The starting design is a 126-residue nanobody, modelled against a largely helical face of a DUF4248 domain-containing protein from Parabacteroides.

Target sequence: MKIQTYSTKELAMMYFDSEPSSSTRQLKSWIERNKELKIKLIANGYSNRQRIWTPKQVELLFHYLGEP

Starting design: QVQLVESGGGLVQPGGSLRLSCAASGFSGLTNYDIILGWFRQAPGQGLEAVAAIDYESDLTYYADSVKGRFTISRDNSKNTLYLQMNSLRAEDTAVYYCAAYATPLDDYGLSDDYWGQGTLVTVSS

A model of the two together, with the target as the first chain:
């Protein structure tokens, strides 16, 4: 997986094999259950309402949750 | 409504120390929330940078590499106050410092939101 900009839907569907809204909810649940990831994402500008993820945020996600 | 008010900024010489405080109010509506508290800063002509963060309930902390060993984040939940102790200050620490809270309902992660103070200026200059 390349470290690049992705949408929230793209990331969620890379991790989960569900409809987009269900996959997005699952991705958010995984983030919320990993406090080290959550705190570092927030430090890098994460908001729950964001639609576009920066390469740094994607790097953090892949590091903590594994590559999809 | 949640309000965050920073204080403790000012002018200090390099090598000096300052302690920032952030008084939080309006958290009564955030029952059953997972809360992360943080300090961010913005230097003139630059983007916003995270400085430090702390979980509201545990001792989990985050520090930017540029401040590790010099800054300490802490909180007093009984007073709803967040602190940043800044030691060994350098000219590059000059910025407006913002207090922030990121709050997530434990029963619906989709409703999380963030709250920000208005900032307090720290100037490190000889």
């Amino acid at each position: 997986m390349k470290i690049q900009t992705y949408s929230t839907k793209e990331l969620a569907m890379m991790y989960f094999d569900s409809e987009p809204s269900s996959s997005t909810r699952q991705l958010k649940s995984w983030i919320e259950r990993n406090k080290e990831l959550k705190i570092k994402l927030i430090a890098n500008g994460y908001s729950n309402r964001q639609r576009i993820w920066t390469p740094k945020q994607v790097e953090l996600l892949f590091h903590y949750l594994g590559e999809p | 409504q949640v309000q965050l008010v920073e204080s403790g900024g000012g002018l200090v010489q390099p090598g000096g120390s300052l302690r920032l405080s952030c008084a939080a109010s309006g958290f009564s509506g955030l029952t059953n929330y997972d809360i992360i508290l943080g300090w961010f800063r913005q230097a003139p002509g630059q983007g916003l940078e995270a400085v430090a963060a702390i979980d509201y309930e545990s001792d989990l902390t985050y520090y930017a590499d540029s401040v590790k060993g010099r800054f300490t984040i802490s909180r007093d939940n009984s007073k709803n106050t967040l602190y940043l102790q800044m030691n060994s200050l350098r000219a590059e620490d000059t910025a407006v410092y913002y207090c922030a809270a990121y709050a997530t309902p434990l029963d619906d992660y989709g409703l999380s939101d963030d709250y920000w103070g208005q900032g307090t200026l720290v100037t490190v200059s000889s």

Residues are numbered sequentially along each chain, not by an antibody scheme. Binder I36, F40, A50, A53 and Y62 cover a nonpolar patch formed by target I39, I42 and A43, while binder D34 and D55 make salt bridges with target K35. The CDR3 loop reaches target E32, K38 and the loop around N48. Every structure and outcome here comes from computer prediction, not from an experiment.

Problem: Is the interaction with the target likely to be reinforced by Y to H at position 62?

Solution: No, it is likely left about as it is. This CDR2 tyrosine rests against target I39, K40 and A43. Histidine loses I39 but keeps the others, so a smaller ring appears sufficient. The starting design stays.

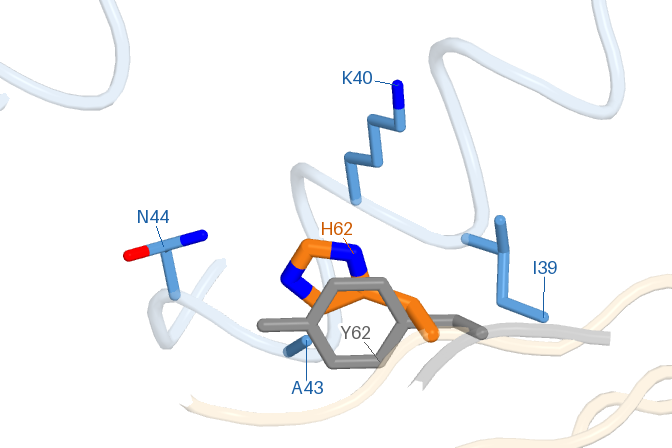
Y to H at position 62, with the old side chain gray, the new one orange, and target I39, K40, A43 and N44 blue. Dashes in these pictures mark polar contacts in a single prediction; the discussion ignores those that don't recur across predictions.

Problem: Up, down, or flat: predicted binding after T to E at position 104?

Solution: Down. In CDR3, threonine touches target E32 and hydrogen-bonds to K38. The variant cannot be placed reliably, but repulsion between the new glutamate and target E32 is a plausible cause.

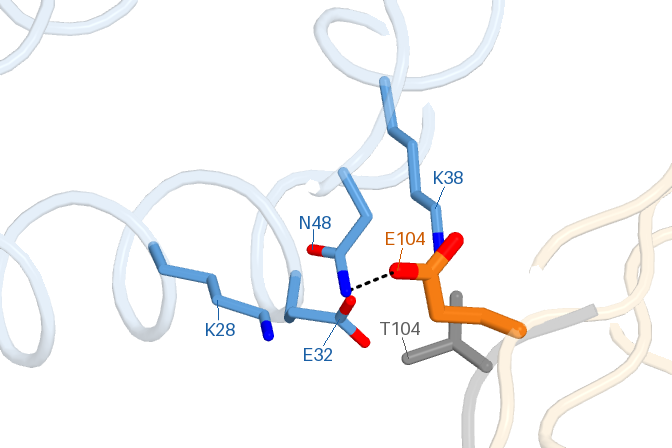
T to E at position 104, with target K28, E32, K38 and N48.

Problem: Is T to S at position 61 a gain-of-affinity swap?

Solution: No, predicted affinity is about unchanged. Either residue only grazes target I39 from CDR2, so threonine's extra methyl group seems to matter little.

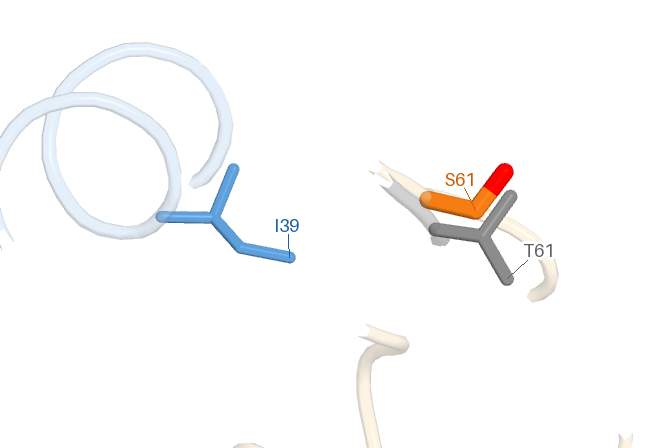
T to S at position 61, with target I39.

Problem: Briefly, what does T to P at position 61 do to binding?

Solution: It is predicted to impair it. Threonine has little target contact to lose, and the variant has no dependable pose. Proline restricts the backbone and lacks an amide hydrogen, so it may distort CDR2.

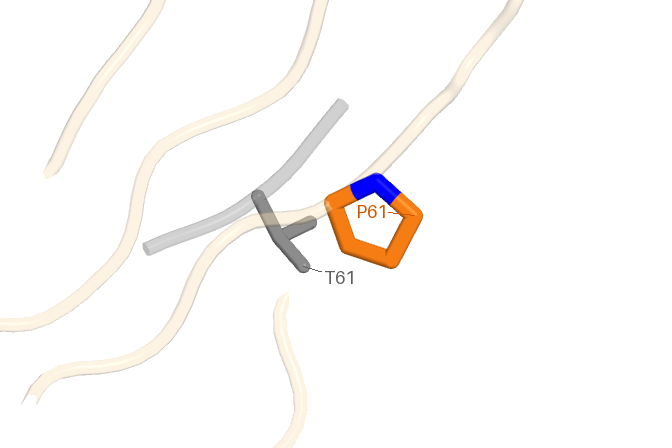
T to P at position 61, with no target residue near enough to draw.

Problem: Does binding get worse or better with D to W at position 55?

Solution: Worse, the prediction says. This CDR2 aspartate lies against target K35 and pairs with its charge. Tryptophan cannot form that salt bridge, and its double ring may be too bulky here, though the variant's placement is too uncertain to tell.

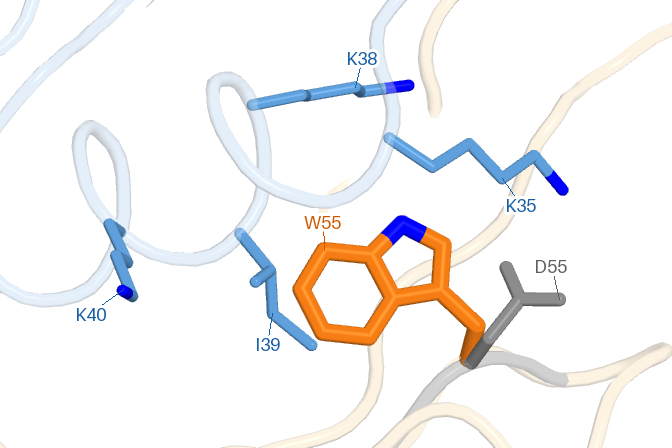
D to W at position 55, laid onto the earlier design's pose, with target K35, K38, I39 and K40.

Problem: Should I worry about binding after Y to R at position 102, or not?

Solution: No, predicted binding stays about level. This CDR3 tyrosine sits against target K38, I42 and Y46 and hydrogen-bonds to the backbone of N48. Arginine keeps I42 and bonds to the backbone of Y46 instead. Binder I36 and T104 lose their contacts with target K38, and binder D113 its salt bridge to target R49. The contacts do not explain why these losses cost so little.

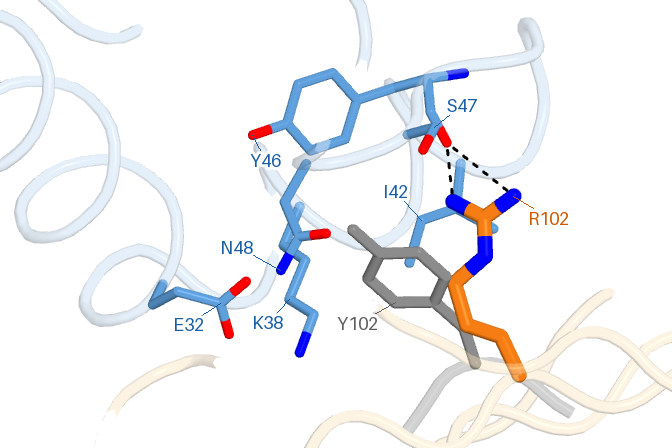
Y to R at position 102, with target K38, I42, Y46 and N48.

Problem: Is the interaction likely to be reinforced by D to F at position 55?

Solution: No, it is expected to stay much the same. The salt bridge goes, but phenylalanine keeps touching target K35 and adds I39. Nonpolar contact may make up for the lost charge pair, provided the ring is smaller than tryptophan's.

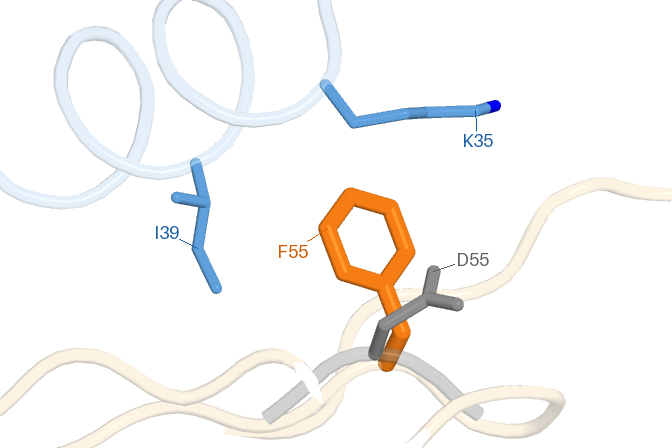
D to F at position 55, with target K35 and I39.

Problem: Up, down, or flat: predicted binding after L to Y at position 60?

Solution: Roughly flat. This CDR2 leucine meets target K35 and E36, whereas tyrosine meets only K35. The ring is tolerated in this design but brings no evident benefit.

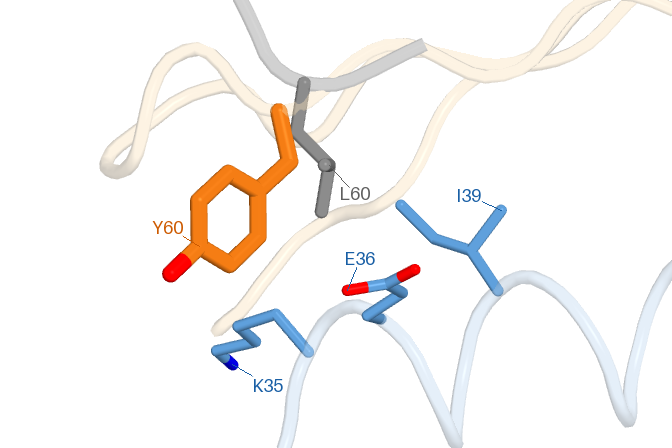
L to Y at position 60, with target K35, E36 and I39.

Problem: Is Y to K at position 102 a gain-of-affinity swap?

Solution: No, it reduces predicted affinity. The ring that lies against target K38, I42 and Y46 is gone, and no trustworthy pose emerges. Since arginine is tolerated, positive charge alone is an unlikely cause. Lysine may lack the flat surface that tyrosine and arginine both offer.

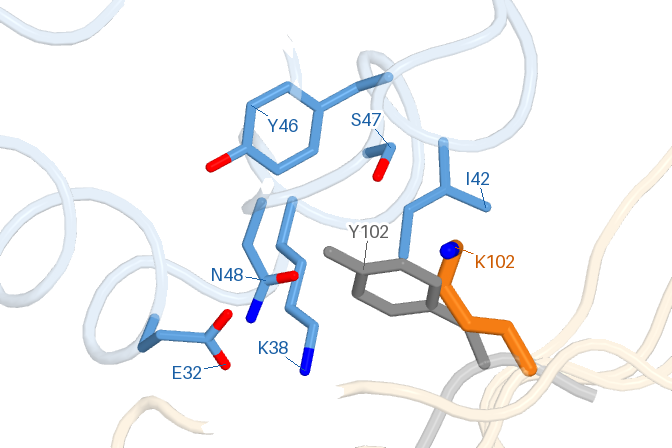
Y to K at position 102, with target K38, I42, Y46 and N48.

Problem: Briefly, what does G to A at position 110 do to binding?

Solution: Little effect is predicted. The backbone of this CDR3 glycine hydrogen-bonds to target N48, while alanine merely brushes target R25 and N48. That bond therefore seems dispensable.

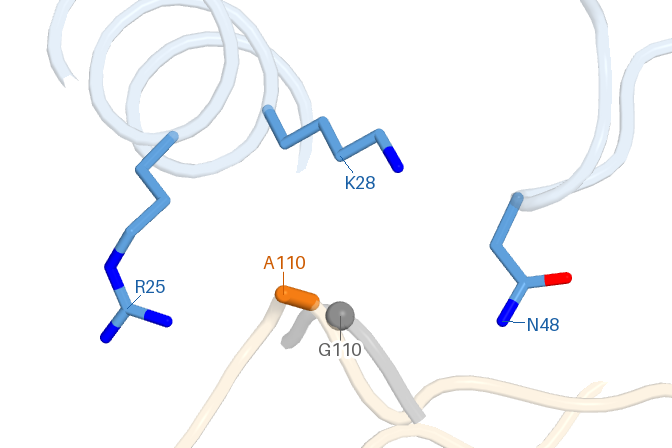
G to A at position 110, with target R25, K28 and N48.

Problem: Does binding get worse or better with T to D at position 61?

Solution: Better, by the prediction. Aspartate, like threonine, hardly reaches target I39, so direct contacts do not explain the gain. Longer-range attraction to this lysine-rich face is one possibility. The swap is kept, and this variant becomes the best design so far.

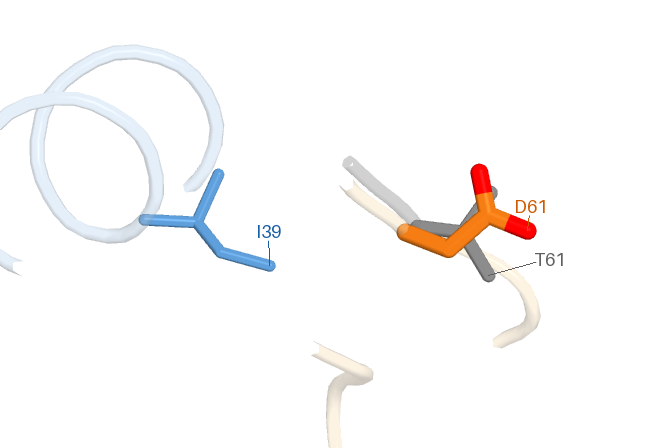
T to D at position 61, with target I39.

Problem: Should I worry about binding after G to H at position 110, or not?

Solution: Yes, binding is predicted to worsen against the best design so far. The backbone bond to target N48 goes, and histidine finds no lasting contact in return. Binder Y109 also leaves target S29 and E32, suggesting that the rigid ring unsettles the loop.

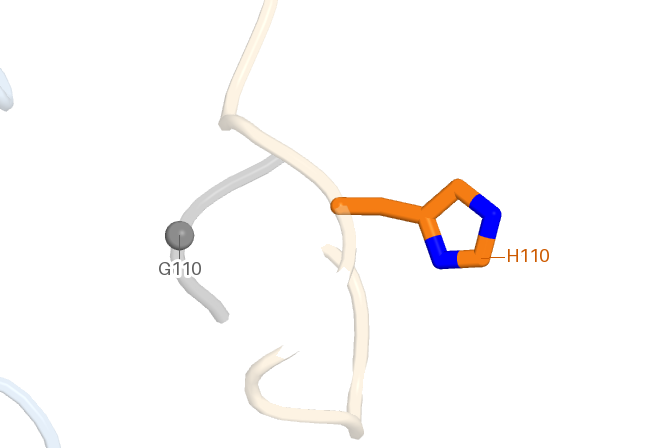
G to H at position 110, with the old binder laid onto the new pose and no target residue near enough to draw.

Problem: Is the interaction likely to be reinforced by G to M at position 110?

Solution: Yes, it is predicted to be reinforced. Methionine also gives up the backbone bond, but settles against target R25 and K28. Its flexible, nonpolar chain probably suits their long hydrocarbon stems. Binder S112 gains a hydrogen bond to target K28 while losing its packing against N48. The swap is carried forward with D61.

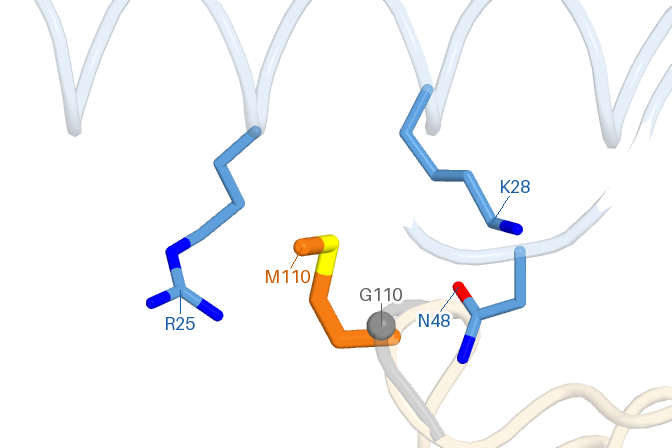
G to M at position 110, with target R25, K28 and N48.

Problem: Up, down, or flat: predicted binding after Y to H at position 102?

Solution: Up. In the best design so far, tyrosine hydrogen-bonds to target K28 and touches K38, I42, Y46 and S47. Histidine lets go of K28 and S47, keeps the rest, and hydrogen-bonds to target E32. A compact polar ring seems to preserve the packing while suiting this acidic neighbour. The swap joins D61 and M110.

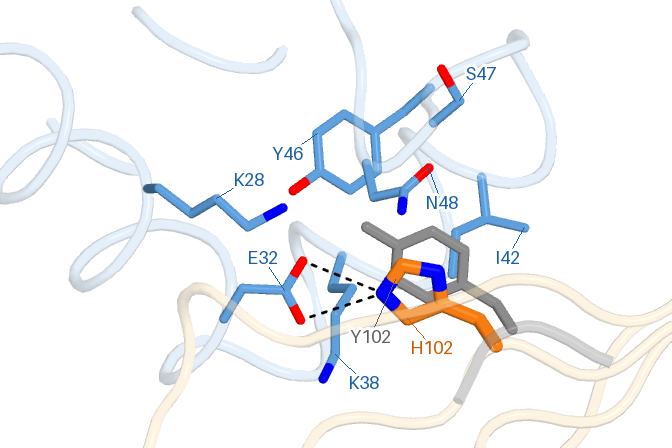
Y to H at position 102, with target K28, E32, K38, I42 and Y46.

Problem: Is L to Y at position 60, made in the best design so far, a gain-of-affinity swap?

Solution: No, predicted affinity falls sharply. Leucine now reaches target I39 as well as K35 and E36, and tyrosine loses I39. Binder D34 stops packing against target K35 and gains a salt bridge to K38. The same swap is neutral in the starting design, so the fit here may have become less forgiving, though these shifts hardly explain so large a drop. Leucine stays.

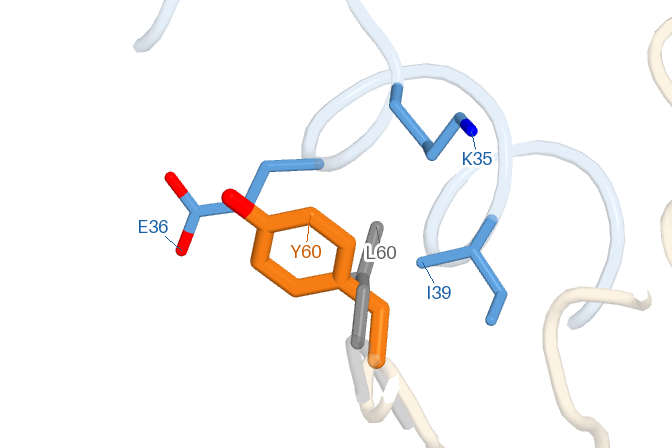
L to Y at position 60, with target K35, E36 and I39.

Problem: Briefly, what does I to Q at position 36 do to binding?

Solution: It is predicted to impair it greatly. This CDR1 isoleucine nestles against target K38, I39 and I42. Glutamine adds a hydrogen bond to K38 but loses I39. Binder H102 and T104 lose their contacts with target K38, and binder D34 again trades packing on target K35 for a salt bridge to K38. A polar amide probably suits this greasy patch poorly, and the swap is dropped.

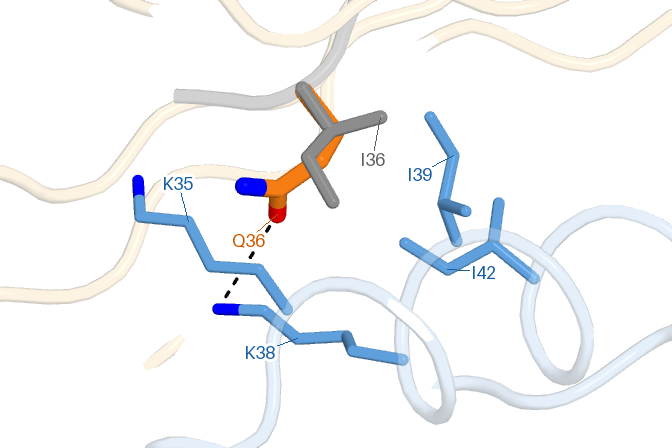
I to Q at position 36, with target K35, K38, I39 and I42.

The best design from these trials carries T to D at position 61, G to M at position 110 and Y to H at position 102. It is predicted to bind far better than the start, with moderate confidence in its modelled interface.

Final design: QVQLVESGGGLVQPGGSLRLSCAASGFSGLTNYDIILGWFRQAPGQGLEAVAAIDYESDLDYYADSVKGRFTISRDNSKNTLYLQMNSLRAEDTAVYYCAAHATPLDDYMLSDDYWGQGTLVTVSS

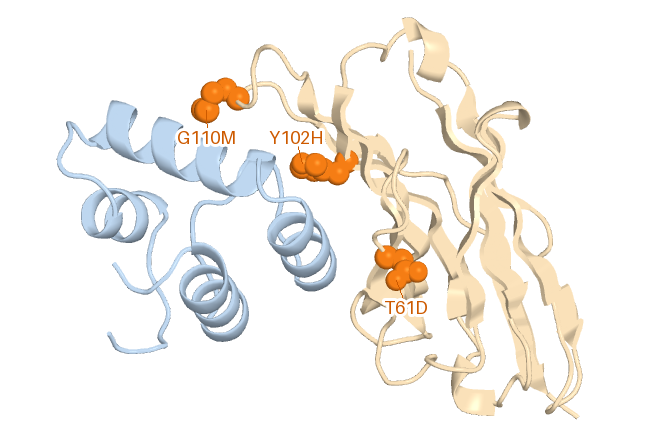
The whole final complex, with the target pale blue, the binder pale orange and the side chains that differ from the start as orange spheres.

Against this target, the predictions favor nonpolar cover for target I39, I42 and A43, supplied by binder I36, A50, A53, L60 and Y62. Acidic residues suit the rim: binder D34 and D55 pair with target K35, and binder D108 with target R25. Aspartate is also favored at binder position 61, despite little direct contact. In CDR3, they favor a compact polar ring at 102 and threonine at 104, both meeting target E32 and K38, and a flexible nonpolar chain at 110 along target R25 and K28. They disfavor glutamine at binder position 36, tryptophan at 55, proline at 61, lysine at 102, glutamate at 104 and histidine at 110, as well as tyrosine at 60 once the kept swaps are in place.